Nanobody mutations against an EthD domain-containing protein from Halomonas

The surface this nanobody (VHH) covers on its target, an EthD domain-containing protein from Halomonas, spans a helical stretch, a short loop and a strand. It mixes charged and polar side chains with exposed hydrophobic ones. All structures and binding effects described here come from computation, and none has been measured in the laboratory.

Target sequence: MIDILVMYPNRDGMTFDEGYYLNHHIPLAMRLLDDYGLKFIRVAKGAEHDSPFYLVTYMGFETKEVFNKAIDEVGSEIFEDISKFTNVEPLIQVGEPVVNDRMP

Starting binder sequence: DVQLVESGGGLVQAGGSLRLSCAASGFKSNIGIMYWGRQAPGKGREWVSGINLRTGSTAYASSVKGRFTISRDNAKNTLYLQMNNLKPEDTALYYCVKTYILGPLEPPSESEYDYWGQGTQVTVSS

Numbering runs sequentially along each chain and follows no antibody scheme. At the start, the binder's CDR1 lies along target helical residues Ile71 to Phe79, and CDR2 meets target Phe79 and loop residue Glu89. CDR3 reaches both the helix, from Lys64 onward, and the strand from Leu91 to Val94. Each trial mutates the incumbent, the best design so far, and is compared with it.

Trial 1. The mutation p.Ile31Leu changes a CDR1 residue that rests against target Ile71, Gly75 and Phe79. It is predicted to make binding about the same, and the starting design remains the incumbent. Leucine keeps Gly75 and Phe79 but loses Ile71. Binder Lys28 and Ser29 gain backbone hydrogen bonds to target Asp72, while binder Asp114 loses its links to target Lys64 and Asn68. These gains and losses may cancel.

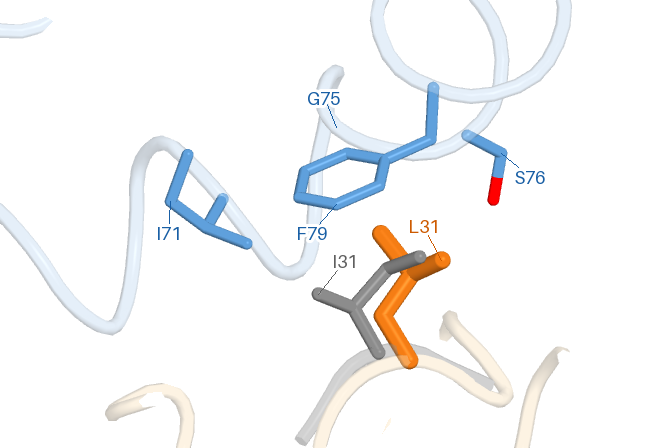
Close-up of p.Ile31Leu with target Ile71, Gly75, Ser76 and Phe79, showing the old side chain in gray, the new one in orange and target residues in blue. In every panel, a dashed line is a polar contact in that particular model; the text follows the consensus of the predictions, so the two can differ.

Trial 2. In CDR3, p.Asp114Pro replaces a residue that forms a salt bridge with target Lys64 and a hydrogen bond with Asn68. Predicted binding goes down, and the mutation is dropped. Proline only grazes Asn68. Losing the polar contacts may contribute, but they also vanish in trial 1 without a net cost, so proline's constraint on the backbone may matter as well.

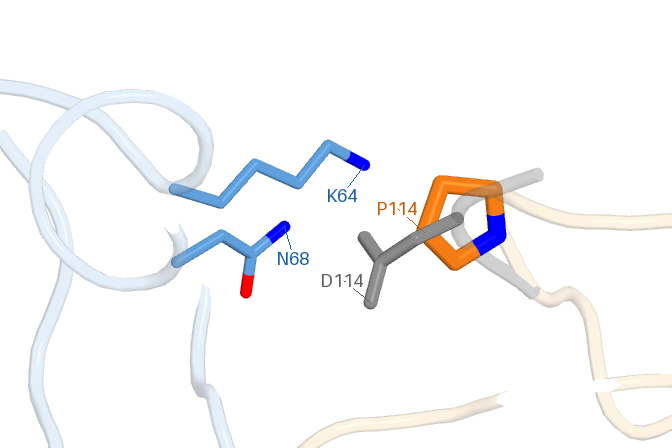
Close-up of p.Asp114Pro with target Lys64 and Asn68.

Trial 3. The mutation p.Tyr100Leu alters a CDR3 residue that lies against target Asn68, Ile71 and Asp72 and hydrogen-bonds to Asp72. It is likely a setback for predicted binding and is not kept. The complex cannot be modelled reliably, so no new contacts can be described. Leucine lacks both the ring and the hydroxyl, and this trial cannot separate their roles.

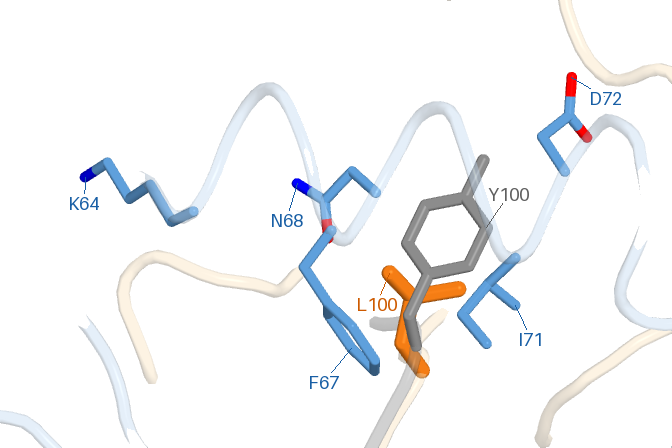
Close-up of p.Tyr100Leu with target Lys64, Phe67, Asn68, Ile71 and Asp72.

Trial 4. The mutation p.Gly103Asp adds a side chain to a CDR3 residue that just brushes target Leu91 and Ile92. For this variant, predicted binding persists essentially unchanged, and the incumbent stays. Aspartate leans on Ile92, but binder Leu102 loses its backbone hydrogen bond to that residue and its contact with Leu91. Binder Ile101 also leaves target Val94. The new contact, with gains between CDR1 and target Asp72, may offset the looser hold on the strand.

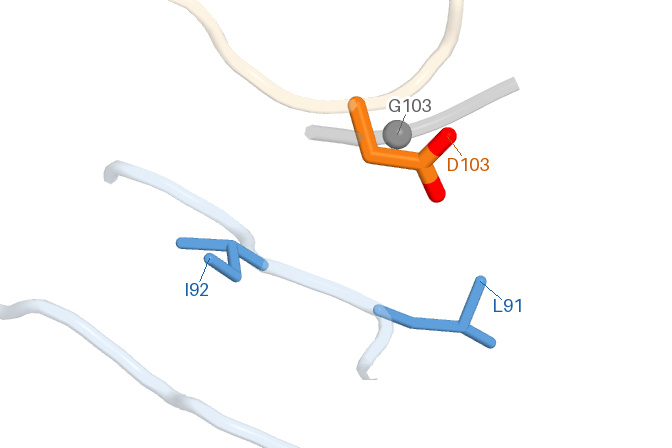
Close-up of p.Gly103Asp with target Leu91 and Ile92.

Trial 5. In CDR3, p.Ile101Glu replaces a hydrophobic side chain touching target Lys64 and Val94. Predicted binding rises, and this variant becomes the incumbent. Glutamate lies along target Gln93 and Val94 and hydrogen-bonds to the Val94 backbone. A strand edge exposes polar backbone groups, which an isoleucine side chain cannot satisfy, and this plausibly explains the gain. Binder Tyr113 also picks up target Lys64 and Glu96, and binder Tyr115 replaces Asp114 in hydrogen-bonding to target Asn68.

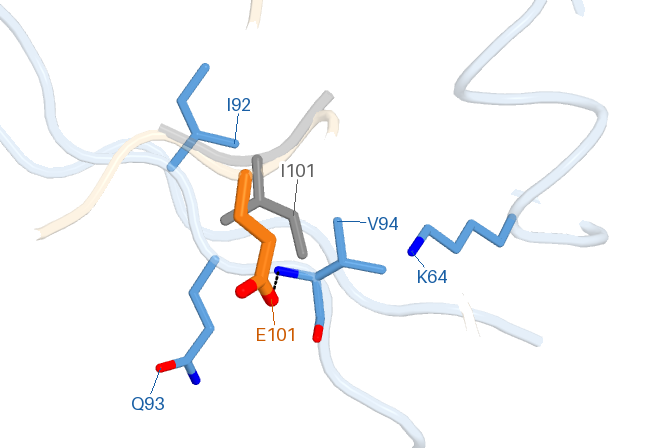
Close-up of p.Ile101Glu with target Lys64, Ile92, Gln93 and Val94.

Trial 6. The mutation p.Tyr100Leu returns, now alongside binder Glu101, with the tyrosine still contacting target Asn68, Ile71 and Asp72. It makes predicted binding weaker and is set aside. Leucine reaches Asn68 and Ile71 but no longer meets Asp72, and binder Tyr113 loses target Lys64 and Glu96. A short, branched side chain probably covers this part of the helix less well than a flat ring.

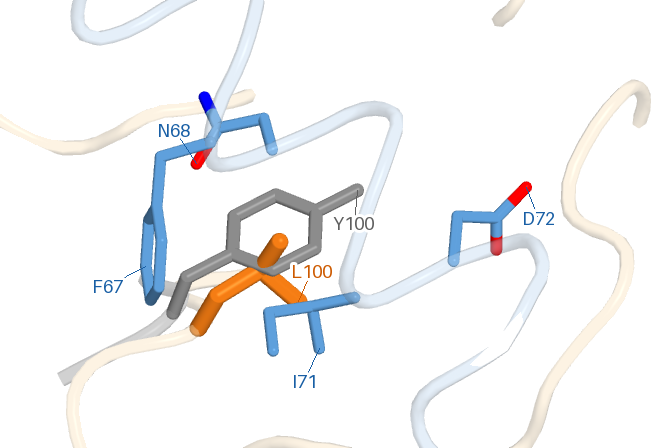
Close-up of p.Tyr100Leu with target Phe67, Asn68, Ile71 and Asp72.

Trial 7. The mutation p.Tyr100Arg puts a positive charge in place of the ring lying over target Asn68, Ile71 and Asp72. Predicted binding goes down sharply, and the tyrosine stays. No dependable binding geometry emerges. Arginine could in principle pair with Asp72, but a flexible, charged side chain may be a poor cover for hydrophobic Ile71.

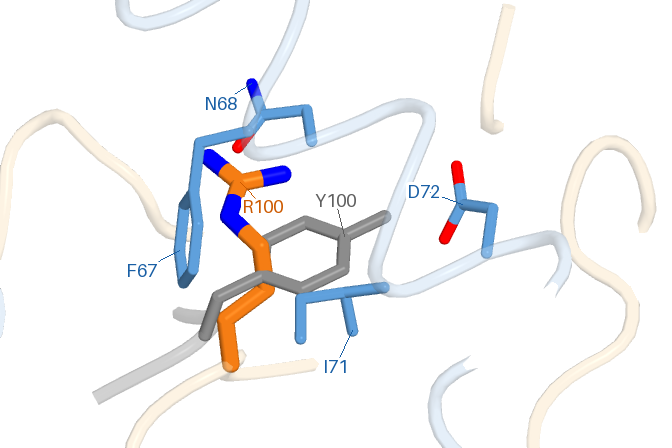
Close-up of p.Tyr100Arg with target Phe67, Asn68, Ile71 and Asp72.

Trial 8. The mutation p.Glu101Leu replaces the residue that contacts target Gln93 and Val94 and hydrogen-bonds to the Val94 backbone. It is expected to be a setback, so glutamate is retained. Leucine spreads across target Lys64, Ile92, Gln93 and Val94 but cannot make that hydrogen bond, and the contacts gained by binder Tyr113 and Tyr115 in trial 5 disappear. With both isoleucine and leucine trailing glutamate, a polar partner for the strand seems worth more than broader hydrophobic contact.

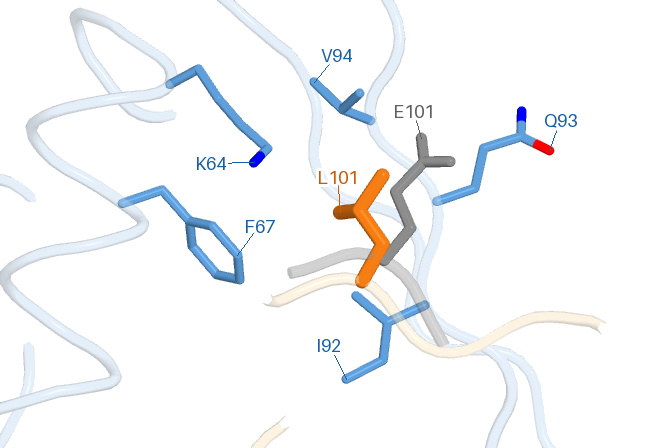
Close-up of p.Glu101Leu with target Lys64, Phe67, Ile92, Gln93 and Val94.

Trial 9. In CDR3, p.Tyr113Asn shrinks a residue that rests on target Lys64, bonds to it through the backbone and hydrogen-bonds to target Glu96. Modelled binding persists at about the same level, and the incumbent is unchanged. Asparagine still touches Lys64 and hydrogen-bonds to target Asn68 instead, while binder Glu101 slips off target Gln93. The ring and its link to Glu96 appear replaceable.

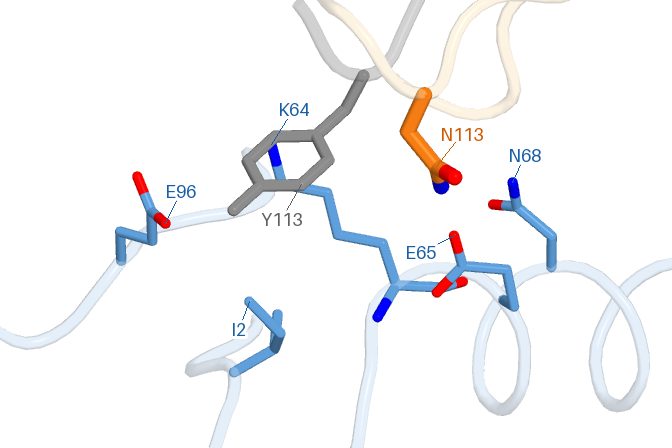
Close-up of p.Tyr113Asn with target Lys64, Glu65, Asn68 and Glu96.

Trial 10. In CDR1, p.Lys28Thr removes a side chain that lies against target Glu73 and forms a salt bridge with it. Predicted binding stays level, and the mutation is not adopted. Threonine hydrogen-bonds to the backbone of target Asp72 instead. Either that bond compensates or the salt bridge contributes little, as is common for charge pairs exposed to water.

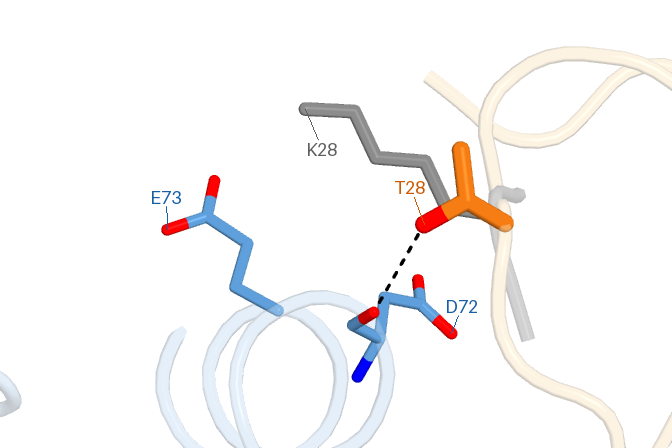
Close-up of p.Lys28Thr with target Asp72 and Glu73.

Trial 11. The mutation p.Tyr113Arg revisits the tyrosine that touches target Lys64 and hydrogen-bonds to Glu96. It makes no clear difference to predicted binding, and the incumbent holds. Arginine stays against Lys64 and forms a salt bridge with Glu96. Since tyrosine, asparagine and arginine fare alike, this position seems tolerant of different side chains capable of polar contacts.

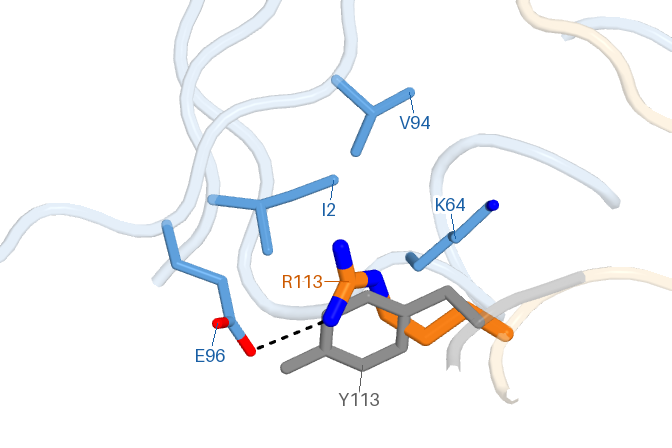
Close-up of p.Tyr113Arg with target Lys64, Val94 and Glu96.

Trial 12. In CDR1, p.Ser29Gly removes a small side chain that touches and hydrogen-bonds to target Asp72. Computed binding stays put, so the serine remains. Glycine hardly reaches Asp72, but binder Lys28 settles against it and binder Asn30 hydrogen-bonds to target Ser76. Binder Thr55 loses target Glu89. Neighbouring CDR1 residues apparently make up for the missing serine.

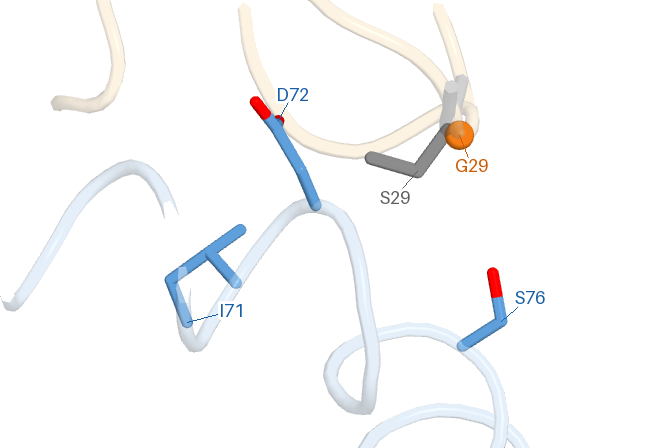
Close-up of p.Ser29Gly with target Ile71, Asp72 and Ser76.

Trial 13. In CDR2, p.Arg54Gly removes a side chain that lies against target Phe79 and, in the incumbent, forms a salt bridge with Glu89. This is likely a setback for predicted binding and is discarded. Glycine makes no lasting contact, and binder Thr55 also loses Glu89. Arginine probably suits this spot because its long side chain can both cover an aromatic ring and reach an acid.

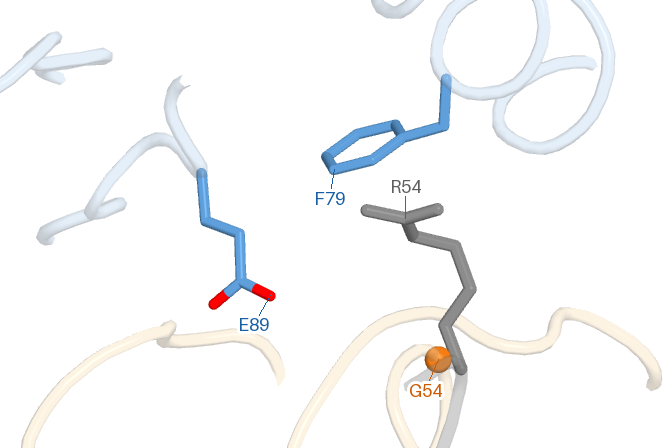
Close-up of p.Arg54Gly with target Phe79 and Glu89.

Trial 14. The mutation p.Ile31Leu returns, now alongside binder Glu101, with the isoleucine touching target Ile71, Gly75 and Phe79. For this variant, predicted binding improves, and it becomes the incumbent. Leucine keeps all those contacts, including the one with Ile71 that it loses in trial 1. Binder Lys28 and Ser29 gain backbone hydrogen bonds to target Asp72, while binder Tyr113 loses its contacts and Tyr115 its hydrogen bond. Leucine may fit the patch better in this background, though the contacts alone do not settle why. A mutation's value can evidently depend on the rest of the design.

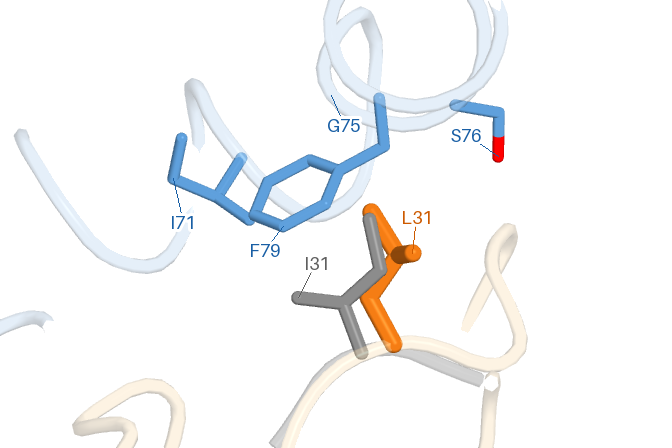
Close-up of p.Ile31Leu with target Ile71, Gly75, Ser76 and Phe79.

Trial 15. At the end of CDR3, p.Tyr115Leu replaces a ring resting against target Asn68. Predicted binding drops steeply, and the mutation is rejected. Leucine has no persistent target contact. Binder Lys28 loses its hold on target Asp72 and Glu73, while binder Val2, Asn30 and Asn52 find new contacts with target Asp72, Glu80 and Glu89, respectively. Such widespread changes suggest that the tyrosine helps position the loops or the whole binder.

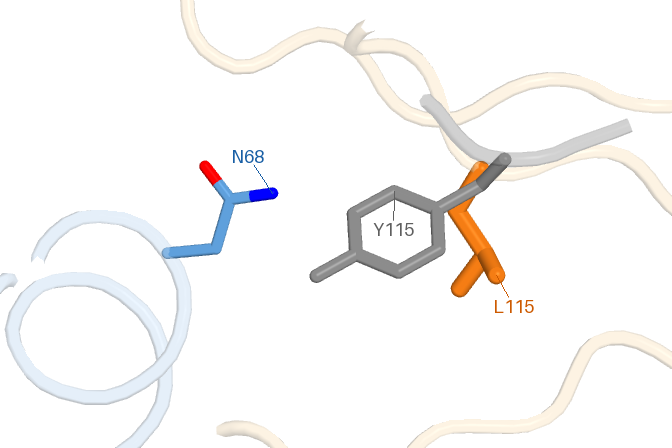
Close-up of p.Tyr115Leu with target Asn68.

Trial 16. The mutation p.Tyr100Lys again replaces the ring that covers target Asn68, Ile71 and Asp72 and hydrogen-bonds to Asp72. It makes predicted binding much weaker and is not carried forward. The binder's placement is too uncertain to assign contacts. As with arginine, a positive charge near Asp72 apparently cannot make up for the lost ring.

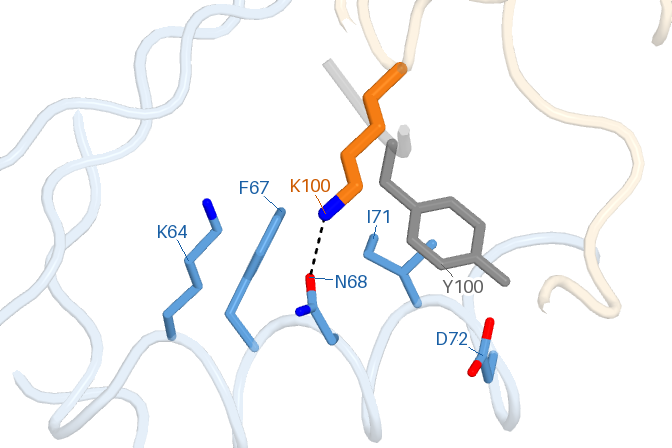
Close-up of p.Tyr100Lys with target Lys64, Phe67, Asn68, Ile71 and Asp72.

Trial 17. The mutation p.Gly103Ala adds a methyl group to the glycine that skims target Leu91 and Ile92. Expected binding goes down, and glycine stays. Alanine only brushes Ile92, and the contacts do not explain the loss. Simple crowding is doubtful, because the larger aspartate is tolerated in trial 4, although in a different background.

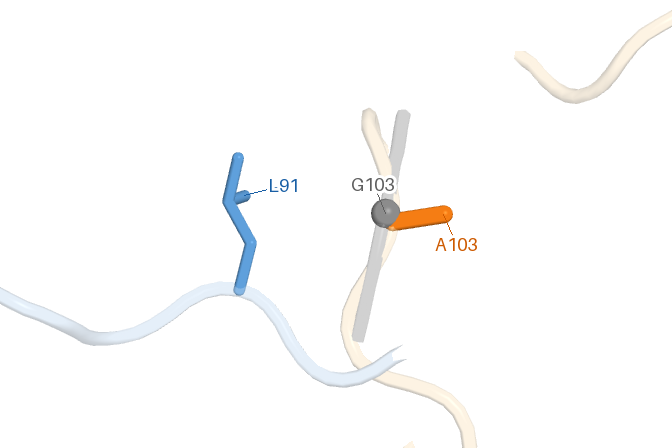
Close-up of p.Gly103Ala with target Leu91.

Trial 18. The mutation p.Tyr100Phe removes the hydroxyl from the residue that lies over target Asn68, Ile71 and Asp72 and hydrogen-bonds to Asp72. It is predicted to be an improvement and becomes the incumbent. Phenylalanine covers the same residues without the hydrogen bond. Binder Tyr115 regains its hydrogen bond to target Asn68, while binder Asp114 comes close to the similarly charged target Glu65. Given the results for leucine, arginine and lysine, the aromatic ring seems to be what matters. The hydroxyl may cost more to strip of water than its bond returns.

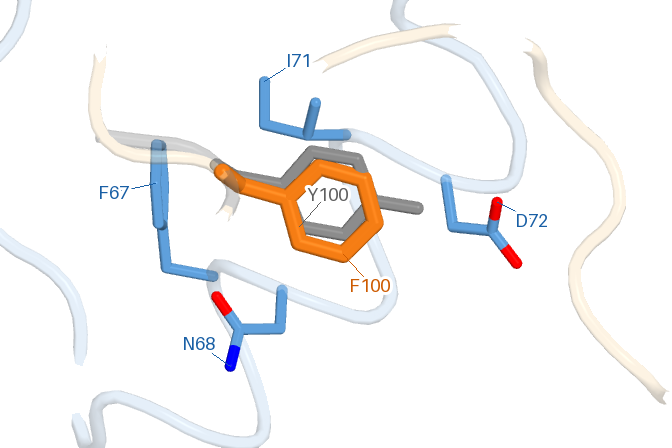
Close-up of p.Tyr100Phe with target Phe67, Asn68, Ile71 and Asp72.

The best design overall carries p.Ile31Leu, p.Tyr100Phe and p.Ile101Glu. Its predicted binding is far better than that of the starting design, and its interface is modelled with confidence.

Final binder sequence: DVQLVESGGGLVQAGGSLRLSCAASGFKSNLGIMYWGRQAPGKGREWVSGINLRTGSTAYASSVKGRFTISRDNAKNTLYLQMNNLKPEDTALYYCVKTFELGPLEPPSESEYDYWGQGTQVTVSS

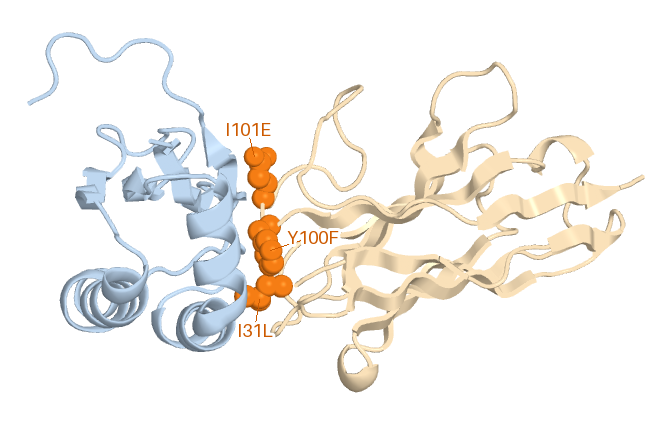
The whole final complex, with the target in pale blue, the binder in pale orange and the side chains that differ from the start as orange spheres.

Against this target, the predictions favor hydrophobic cover for the helical surface and hydrogen bonding along the strand. On the helix, they favor an aromatic ring at binder position 100, preferably phenylalanine, over target Asn68, Ile71 and Asp72. Leucine at binder 31 suits target Ile71, Gly75 and Phe79 when Glu101 is also present. On the strand, they favor glutamate at binder 101, bonded to the target Val94 backbone. Binder Leu102 contacts target Phe79, Leu91 and Ile92 and pairs with the Ile92 backbone, but its importance is untested by mutation.

The predictions also favor keeping binder Arg54 at target Phe79 and Glu89, Asp114 at target Lys64, and Tyr115 at target Asn68. Binder positions 28, 29 and 113 tolerate the replacements tried. They disfavor leucine at 100 or 101, glycine at 54, alanine at 103 and proline at 114, and most strongly a positive charge at 100 or leucine in place of the ring at 115.